Scientist: The target is restriction endonuclease subunit S from Phocaeicola vulgatus, possibly just one domain of it: MGKSCVAKRGKVEWLFQSGFYDSYNTEADTISISEGGNSCGYVQYNSSEFWSGGHCYSLRIKPTSSIVTQFLFHYLKWKETDIMALRIGSGLPNIQKKDLSKVCIAVPTLDKQQQLITLLSAFQMKIENEEMYVINLGVQKQYLLSQMFI

The starting design is a 79-residue minibinder: MRRRFRSDEVLTREELKYAIFDALYDIVVNGVANIVFSVPYPGADGGTKRLTVTVDDDDDDDDAALEALASAFLSFLSS

In silico complex, binder last:
């Protein structure tokens, strides 16, 4: 017997702030979704305050929600293609707030959300460390070759 | 139920990351206890690597499945 993980289904309730971001109007620990242009639907996580150009939706999680921001970011990034499919119009496409607001997600417990974030971060670090290790071996090889007698 | 993640085409690292997230999400949200994961991806040296993980369905226990997948990833990270 195992108790099934029963995720609650429903819309994520969010506070949207849409508009031009030409100042520090993108707060730390938030998710931005591009509203218009060829990149509309692009999902970004903001770990610090920053300037953003163009039209974006800033997503904030209601205090009553049991959702970790980084988990929501990974979910939305995973589903980025589906979000971009909400775009309408030719030439300069955009995503309407009403359509974005209909997105529903099934969210596991906070403990499971944190476990997923931790595992994904560890995997990402492995990939990055392998890239750095190969670069460092190449530098060492070139140094050793420059020191050899032939 | 068994979920299979197989690809003949090399995934980008971003695609691999979200294939992994897909598998983890299935375990914790949908109660999937059986996963076969075998996908190629680019290594840092320009070669192709293959990430292979199999999680069995012996007990239909999503906590056990999550631990098995995490253990496989930790083994990969240690190698």

Where do they meet?

Colleague: The binder's first helix lies along a mostly helical target surface, from an aromatic cluster of Phe71, His74, Tyr75 and Trp78 across Leu116, Leu119 and Leu120 to Phe123 and Ile127. The binder's second helix and sheet add flanking contacts. All structures and binding effects here are computational predictions, not measurements.

Scientist: What does Glu14Asp/Lys17His/Leu77Ile do to the binder?

Colleague: It ranks worse than the start, which is kept. In the first helix, His17 retains target Leu120 and adds Gln124, while Asp14 makes no lasting contact. In the second, Ile77 trades target Phe123 for Ala122. The binder shifts and its Tyr18 loses a hydrogen bond to target His74, which may contribute.

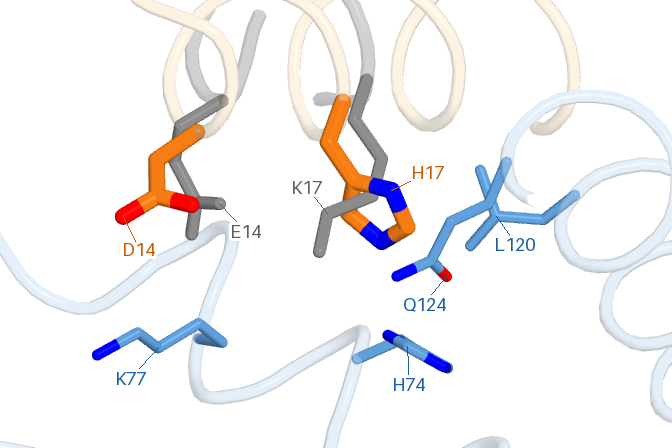
Lys17His and Glu14Asp near target His74, Lys77, Leu120 and Gln124, with old side chains gray, new ones orange and target residues blue. Throughout, dashed lines are the polar contacts of just the one model drawn; only those that persist from model to model count as bonds in the text.

Scientist: And Tyr18His/Phe21Trp/Lys49Arg?

Colleague: That mutant greatly underperforms the start in silico. Tyr18 lies against target His74, Lys77 and Trp78, whereas His18 keeps only Trp78. The bulkier Trp21 retains the same neighbors, but the binder moves, and Arg49 on the third strand loses the salt bridge to target Glu130. Any of these could be responsible.

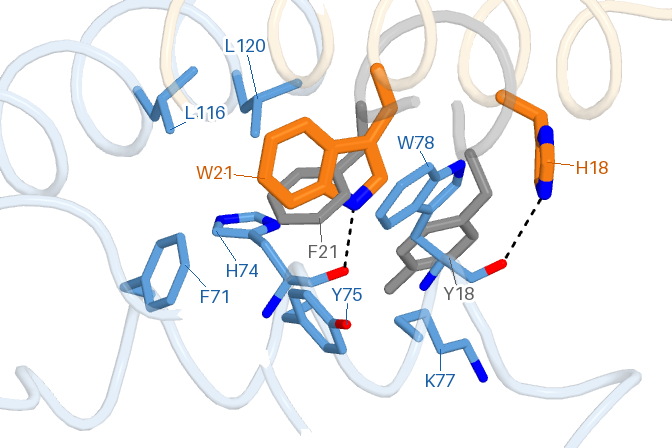
Phe21Trp and Tyr18His with target Phe71, His74, Tyr75 and Trp78.

Scientist: How does Glu14Met/Tyr25Trp/Leu51Lys fare?

Colleague: It ranks far worse than the start, and cannot be placed reliably on the target. Tyr25 ordinarily sits among the target's aromatics and hydrogen-bonds to its Ala106 backbone, an arrangement tryptophan may not reproduce. Lys51 also puts a charge where leucine meets target Phe123.

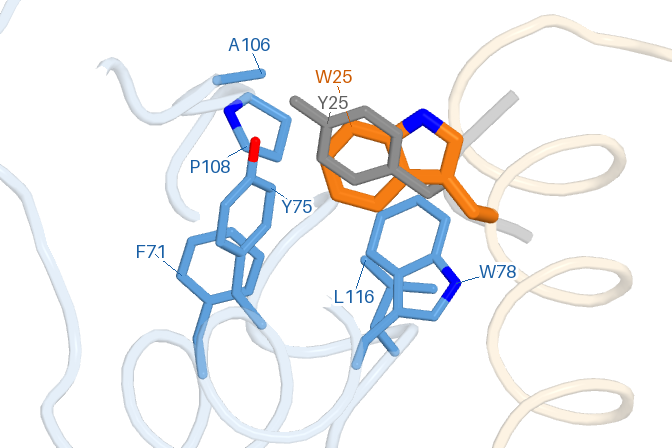
Tyr25Trp beside target Phe71, Tyr75, Trp78 and Ala106.

Scientist: What about Lys17Ala/Asp45Arg/Leu77Ile?

Colleague: It is inferior to the start by the score. The short Ala17 only grazes target Leu120, Ile77 exchanges target Phe123 for Ile127, and loop residue Arg45 finds no stable partner. The binder shifts, separating its Leu16 from target Phe123 and its Lys49 from target Glu130. New second-helix contacts apparently do not compensate.

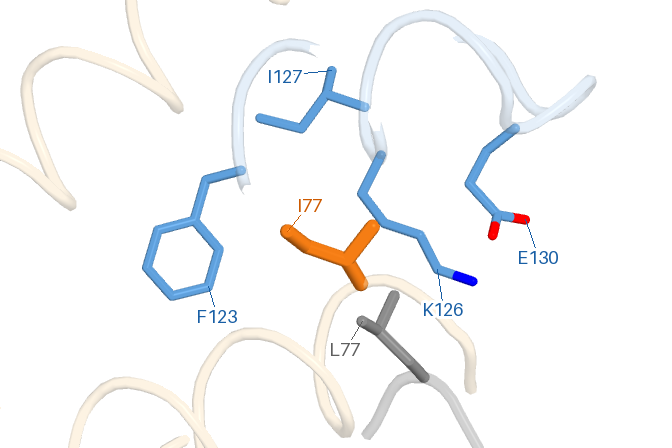
Leu77Ile near target Phe123, Lys126 and Ile127, with the old binder superimposed on the new pose.

Scientist: What happens with Phe21Pro alone?

Colleague: It is predicted to be strongly deleterious, leaving no dependable binding mode. Phe21 nestles between the target's aromatic cluster and Leu120. Proline removes that aromatic ring and probably distorts the first helix too.

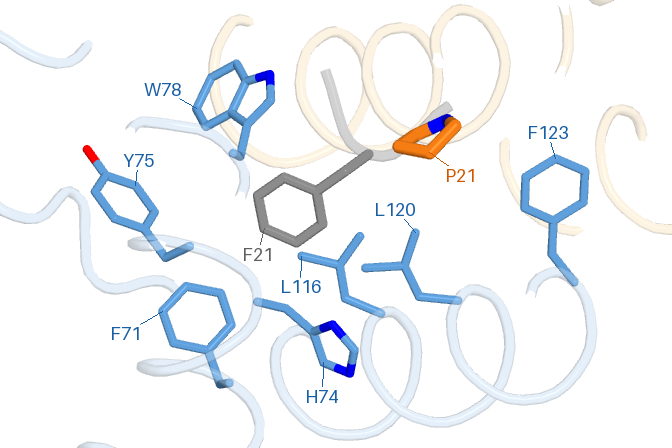
Phe21Pro facing target Phe71, His74, Tyr75, Trp78 and Leu120.

Scientist: And Arg13Leu?

Colleague: It outperforms the start in silico and becomes the best design so far. Early in the first helix, Leu13 gives up arginine's salt bridge to target Glu131 but stays against Ile127, a nonpolar neighbor that plausibly suits leucine better. Binder Leu66 and Phe73 also pick up target Lys112 and Leu119, respectively.

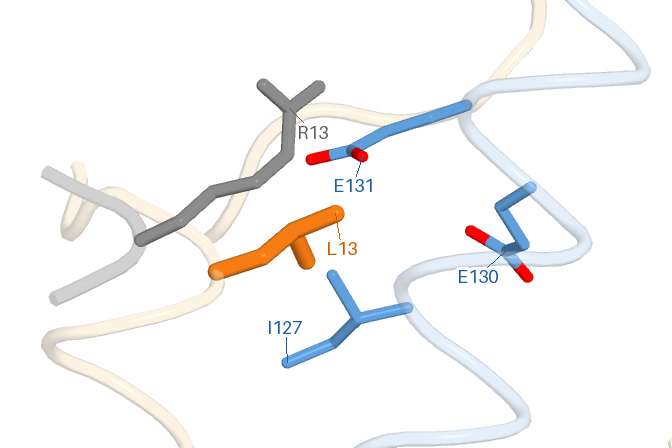
Arg13Leu next to target Ile127, Glu130 and Glu131.

Scientist: From there, what does Leu13Ala/Val28Glu/Val29Glu/Asp62Tyr do?

Colleague: It is computed to be highly unfavorable, with no trustworthy placement. Both valines cover target Pro108, where burying carboxylates would probably be costly. The mutant also shortens the side chain facing target Ile127 and removes the charge that pairs binder Asp62 with target Arg9, so the causes cannot be separated.

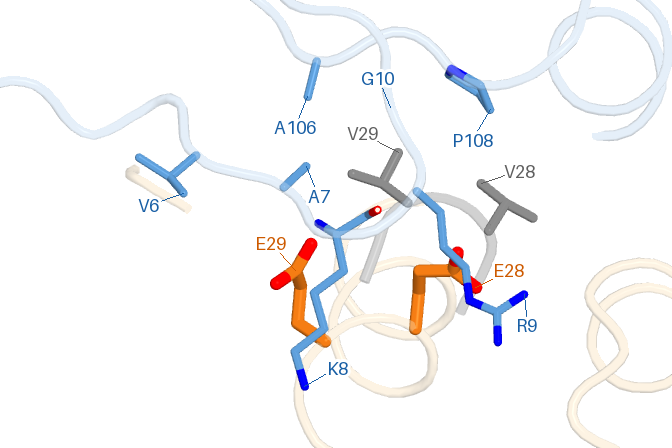
Val28Glu and Val29Glu near target Arg9, Ala106 and Pro108, with the mutant superimposed on the earlier design's pose.

Scientist: How about Glu14Gln/Asp22Glu/Leu74Arg?

Colleague: This ranks better, so all three join Leu13 in the best design so far. Gln14 gains a hydrogen bond to target Gln124, Glu22 stays against target Trp78, and Arg74 in the second helix has less contact with target Leu119 than leucine does. The amide pairing may help, but no mutation is isolated.

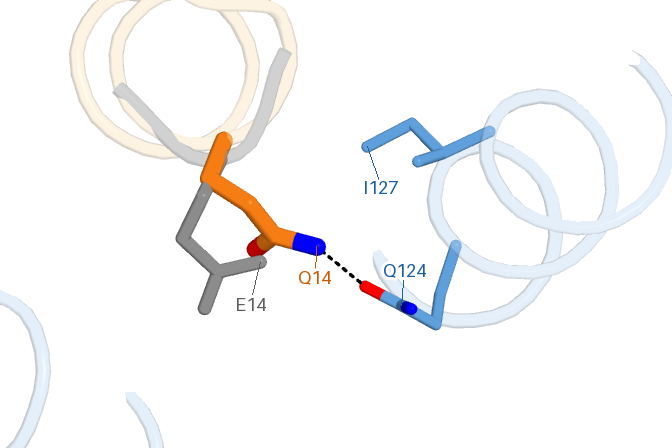
Glu14Gln with target Gln124 and Ile127.

Scientist: What comes of Ala19Val/Ile20Leu/Asp62Glu?

Colleague: It is predicted to be neutral and is not kept. Val19 stays out of the interface, Leu20 retains target Phe123 while adding Leu119, and Glu62 preserves the salt bridge to target Arg9. Similar chemistry seems to do a similar job.

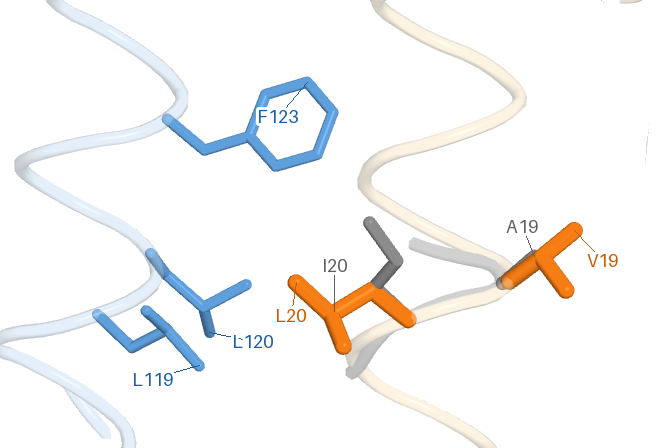
Ile20Leu and Ala19Val with target Leu119, Leu120 and Phe123.

Scientist: And the charge reversal Glu67Arg?

Colleague: It ranks level with the best design so far, which stands. Neither side chain at this second-helix position steadily engages the target, which may explain the tolerance.

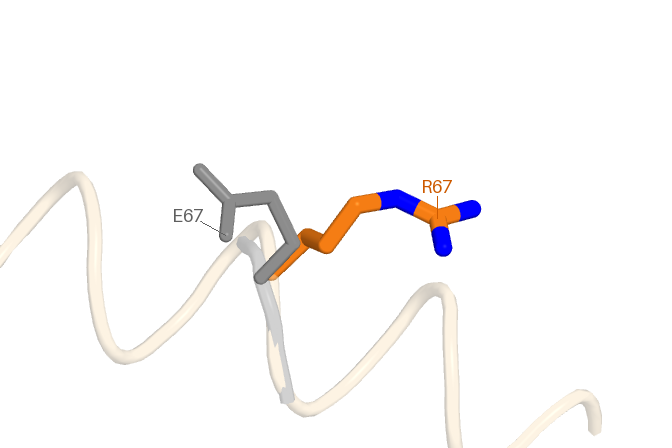
Glu67Arg, with no target residue near enough to draw.

Scientist: What does Val10Ile do?

Colleague: It underperforms by a wide margin in silico. This loop position has no lasting target contact with either side chain, so the contacts do not explain the result.

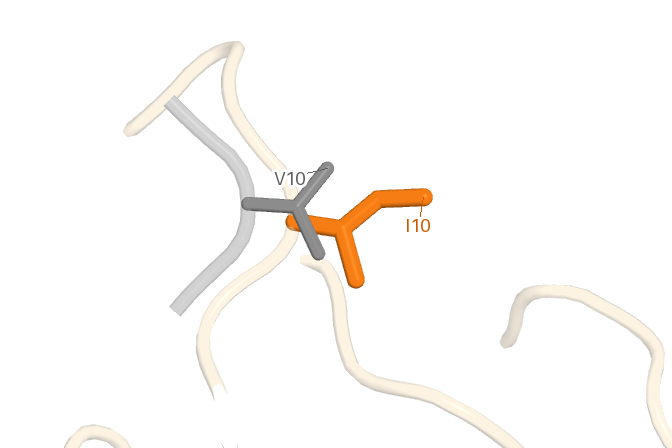
Val10Ile, with no target residue within drawing distance.

Scientist: How does Leu16Glu compare?

Colleague: It is far inferior by the score, and its position on the target becomes uncertain. Leu16, in the first helix, rests against target Phe123. Glutamate would bring a charge to that nonpolar ring, probably shedding water with little in return.

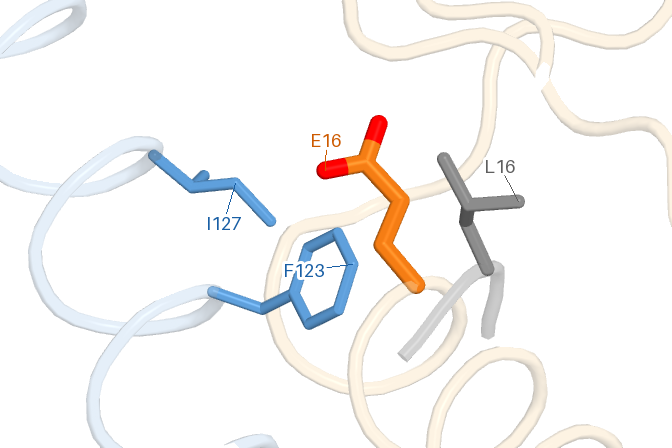
Leu16Glu beside target Phe123 and Ile127.

Scientist: And Phe21Glu?

Colleague: That is computed to be very unfavorable. Glu21 keeps only target Leu120, losing Leu116 and the whole aromatic cluster. The binder shifts, and its Tyr18 leaves target Lys77 and Trp78. The pocket appears to need a well-fitting nonpolar ring.

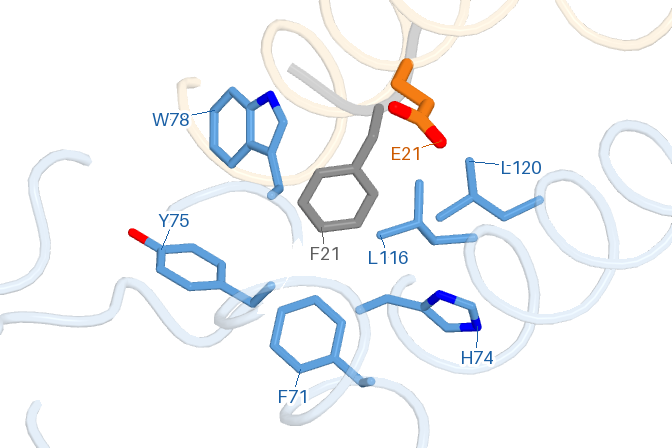
Phe21Glu among target Phe71, His74, Tyr75, Trp78, Leu116 and Leu120.

Scientist: What about Val28Ala/Val53Ile/Glu67Arg?

Colleague: The ranking is essentially unchanged, and the mutant is set aside. Ala28 loses target Leu116 but still reaches Pro108 and Lys112, so a smaller nonpolar side chain seems sufficient. Ile53, on the third strand, and Arg67 remain outside the interface.

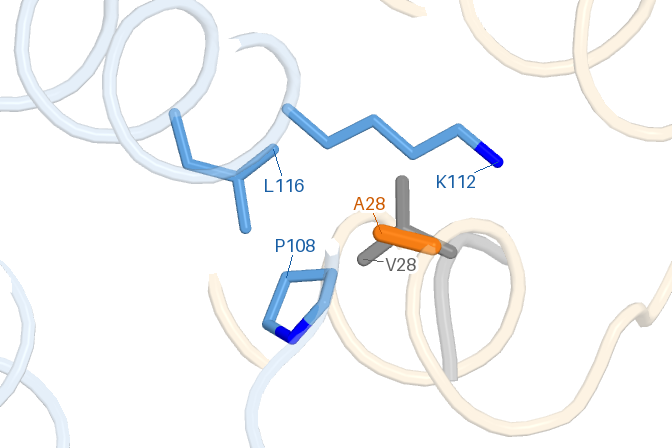
Val28Ala near target Pro108, Lys112 and Leu116.

Scientist: How does Leu13Ile/Tyr18Leu/Ala44Leu turn out?

Colleague: It ranks far worse than the best design so far. Ile13 keeps target Ile127, and loop residue Leu44 gains target Glu130 and Val134. Leu18, however, loses both the packing and the hydrogen bond with target His74. That is a plausible cause, though other contacts also disappear, including the bond from binder Gln14 to target Gln124.

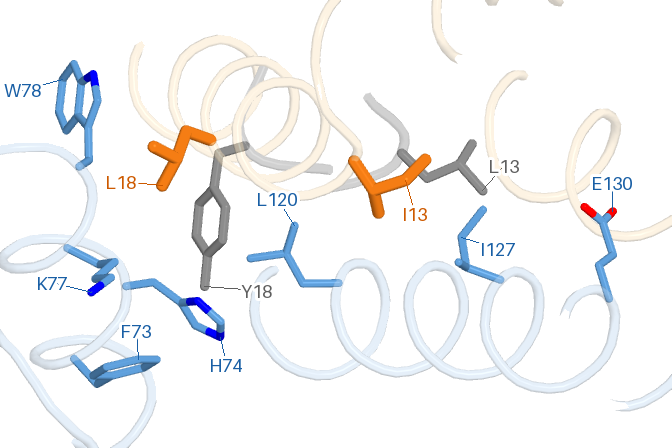
Tyr18Leu and Leu13Ile with target His74, Lys77, Trp78 and Ile127.

Scientist: And Met1Ser?

Colleague: It is computed to be neutral and is not carried forward. The binder's first residue has no stable contact with the target in either form.

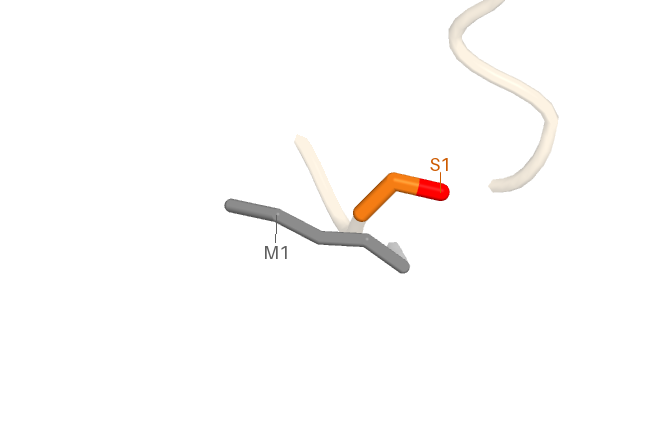
Met1Ser, with no target residue close enough to show.

Scientist: What is the effect of Leu24Phe?

Colleague: It is predicted to be strongly deleterious. Leu24, in the first helix, fits against target Leu116 and Leu119. Phenylalanine keeps Leu116 but swaps Leu119 for the target's polar Lys112 and Gln115, while binder Val28 loses Leu116. The ring may be too bulky for this spot.

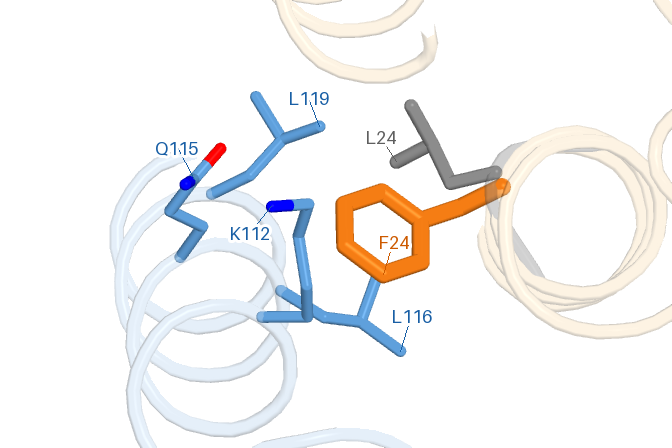
Leu24Phe with target Lys112, Gln115, Leu116 and Leu119.

Scientist: What about Gln14Ser/Val28Ala/Ala70Leu/Leu77Ile?

Colleague: It is superior by the score and becomes the best design so far. Where Ala70 only brushes target Leu119, Leu70 settles against it and Gln115. Ile77 adds target Leu119 while retaining Ala122, Phe123 and Lys126. Fuller second-helix packing may outweigh Ser14's lost hydrogen bond to target Gln124 and Ala28's retreat to target Pro108 alone. No single mutation earns the credit, and Leu77Ile also appears in two mutants that rank worse.

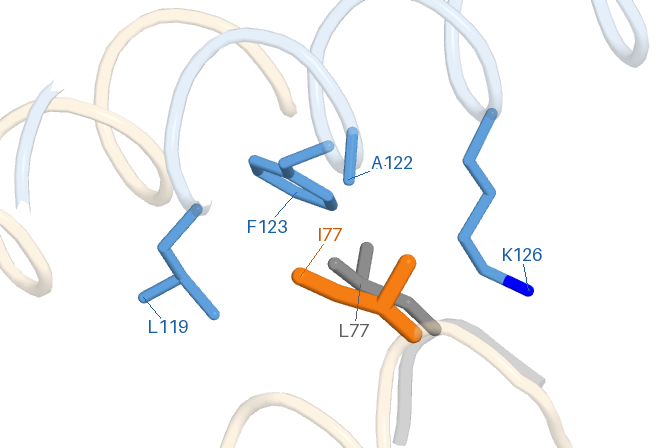
Leu77Ile beside target Leu119, Ala122, Phe123 and Lys126.

Scientist: And Lys17Met on that background?

Colleague: It performs about equally in silico, so lysine stays. Met17 keeps target Leu120 and Phe123, and touches Gln124 without lysine's hydrogen bond. The long aliphatic stretch they share may matter more than the charge.

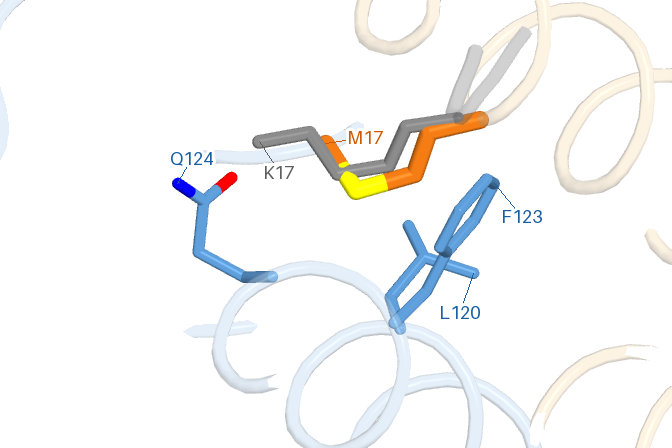
Lys17Met with target Leu120, Phe123 and Gln124.

Scientist: Which design is best overall?

Colleague: The one carrying Arg13Leu/Glu14Ser/Asp22Glu/Val28Ala/Ala70Leu/Leu74Arg/Leu77Ile. It ranks far better than the start, and its interface is predicted with confidence. Its sequence is: MRRRFRSDEVLTLSELKYAIFEALYDIAVNGVANIVFSVPYPGADGGTKRLTVTVDDDDDDDDAALEALLSAFRSFISS

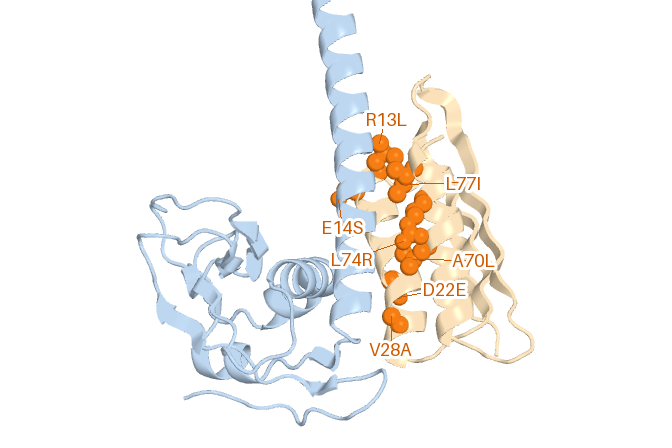
The whole final complex, with the target pale blue, the binder pale orange and side chains that differ from the start as orange spheres.

Scientist: So what does this target want from a binder?

Colleague: The predictions favor a first helix that presents three aromatics: Phe21 in the target's aromatic pocket, Tyr18 hydrogen-bonded to target His74, and Tyr25 bonded to the target's Ala106 backbone. The evidence is most direct for Phe21, since the tyrosines change only alongside other residues.

Around these, they favor aliphatic binder side chains: Leu13 against target Ile127, Leu16 and isoleucine or leucine at 20 against target Phe123, Leu24 against target Leu116, and small nonpolar residues at 28 and 29 over target Pro108. Binder position 17 accepts lysine or methionine. On the second helix, Leu70 and Ile77 cover the target from Gln115 to Lys126, while exchanges at binder positions 1 and 67 make little difference.

The predictions argue against acids at binder positions 16 and 21, and probably 28 and 29, against proline at 21, and against phenylalanine at 24. They also favor keeping binder Val10, where even a conservative mutation outside the interface is computed to be costly.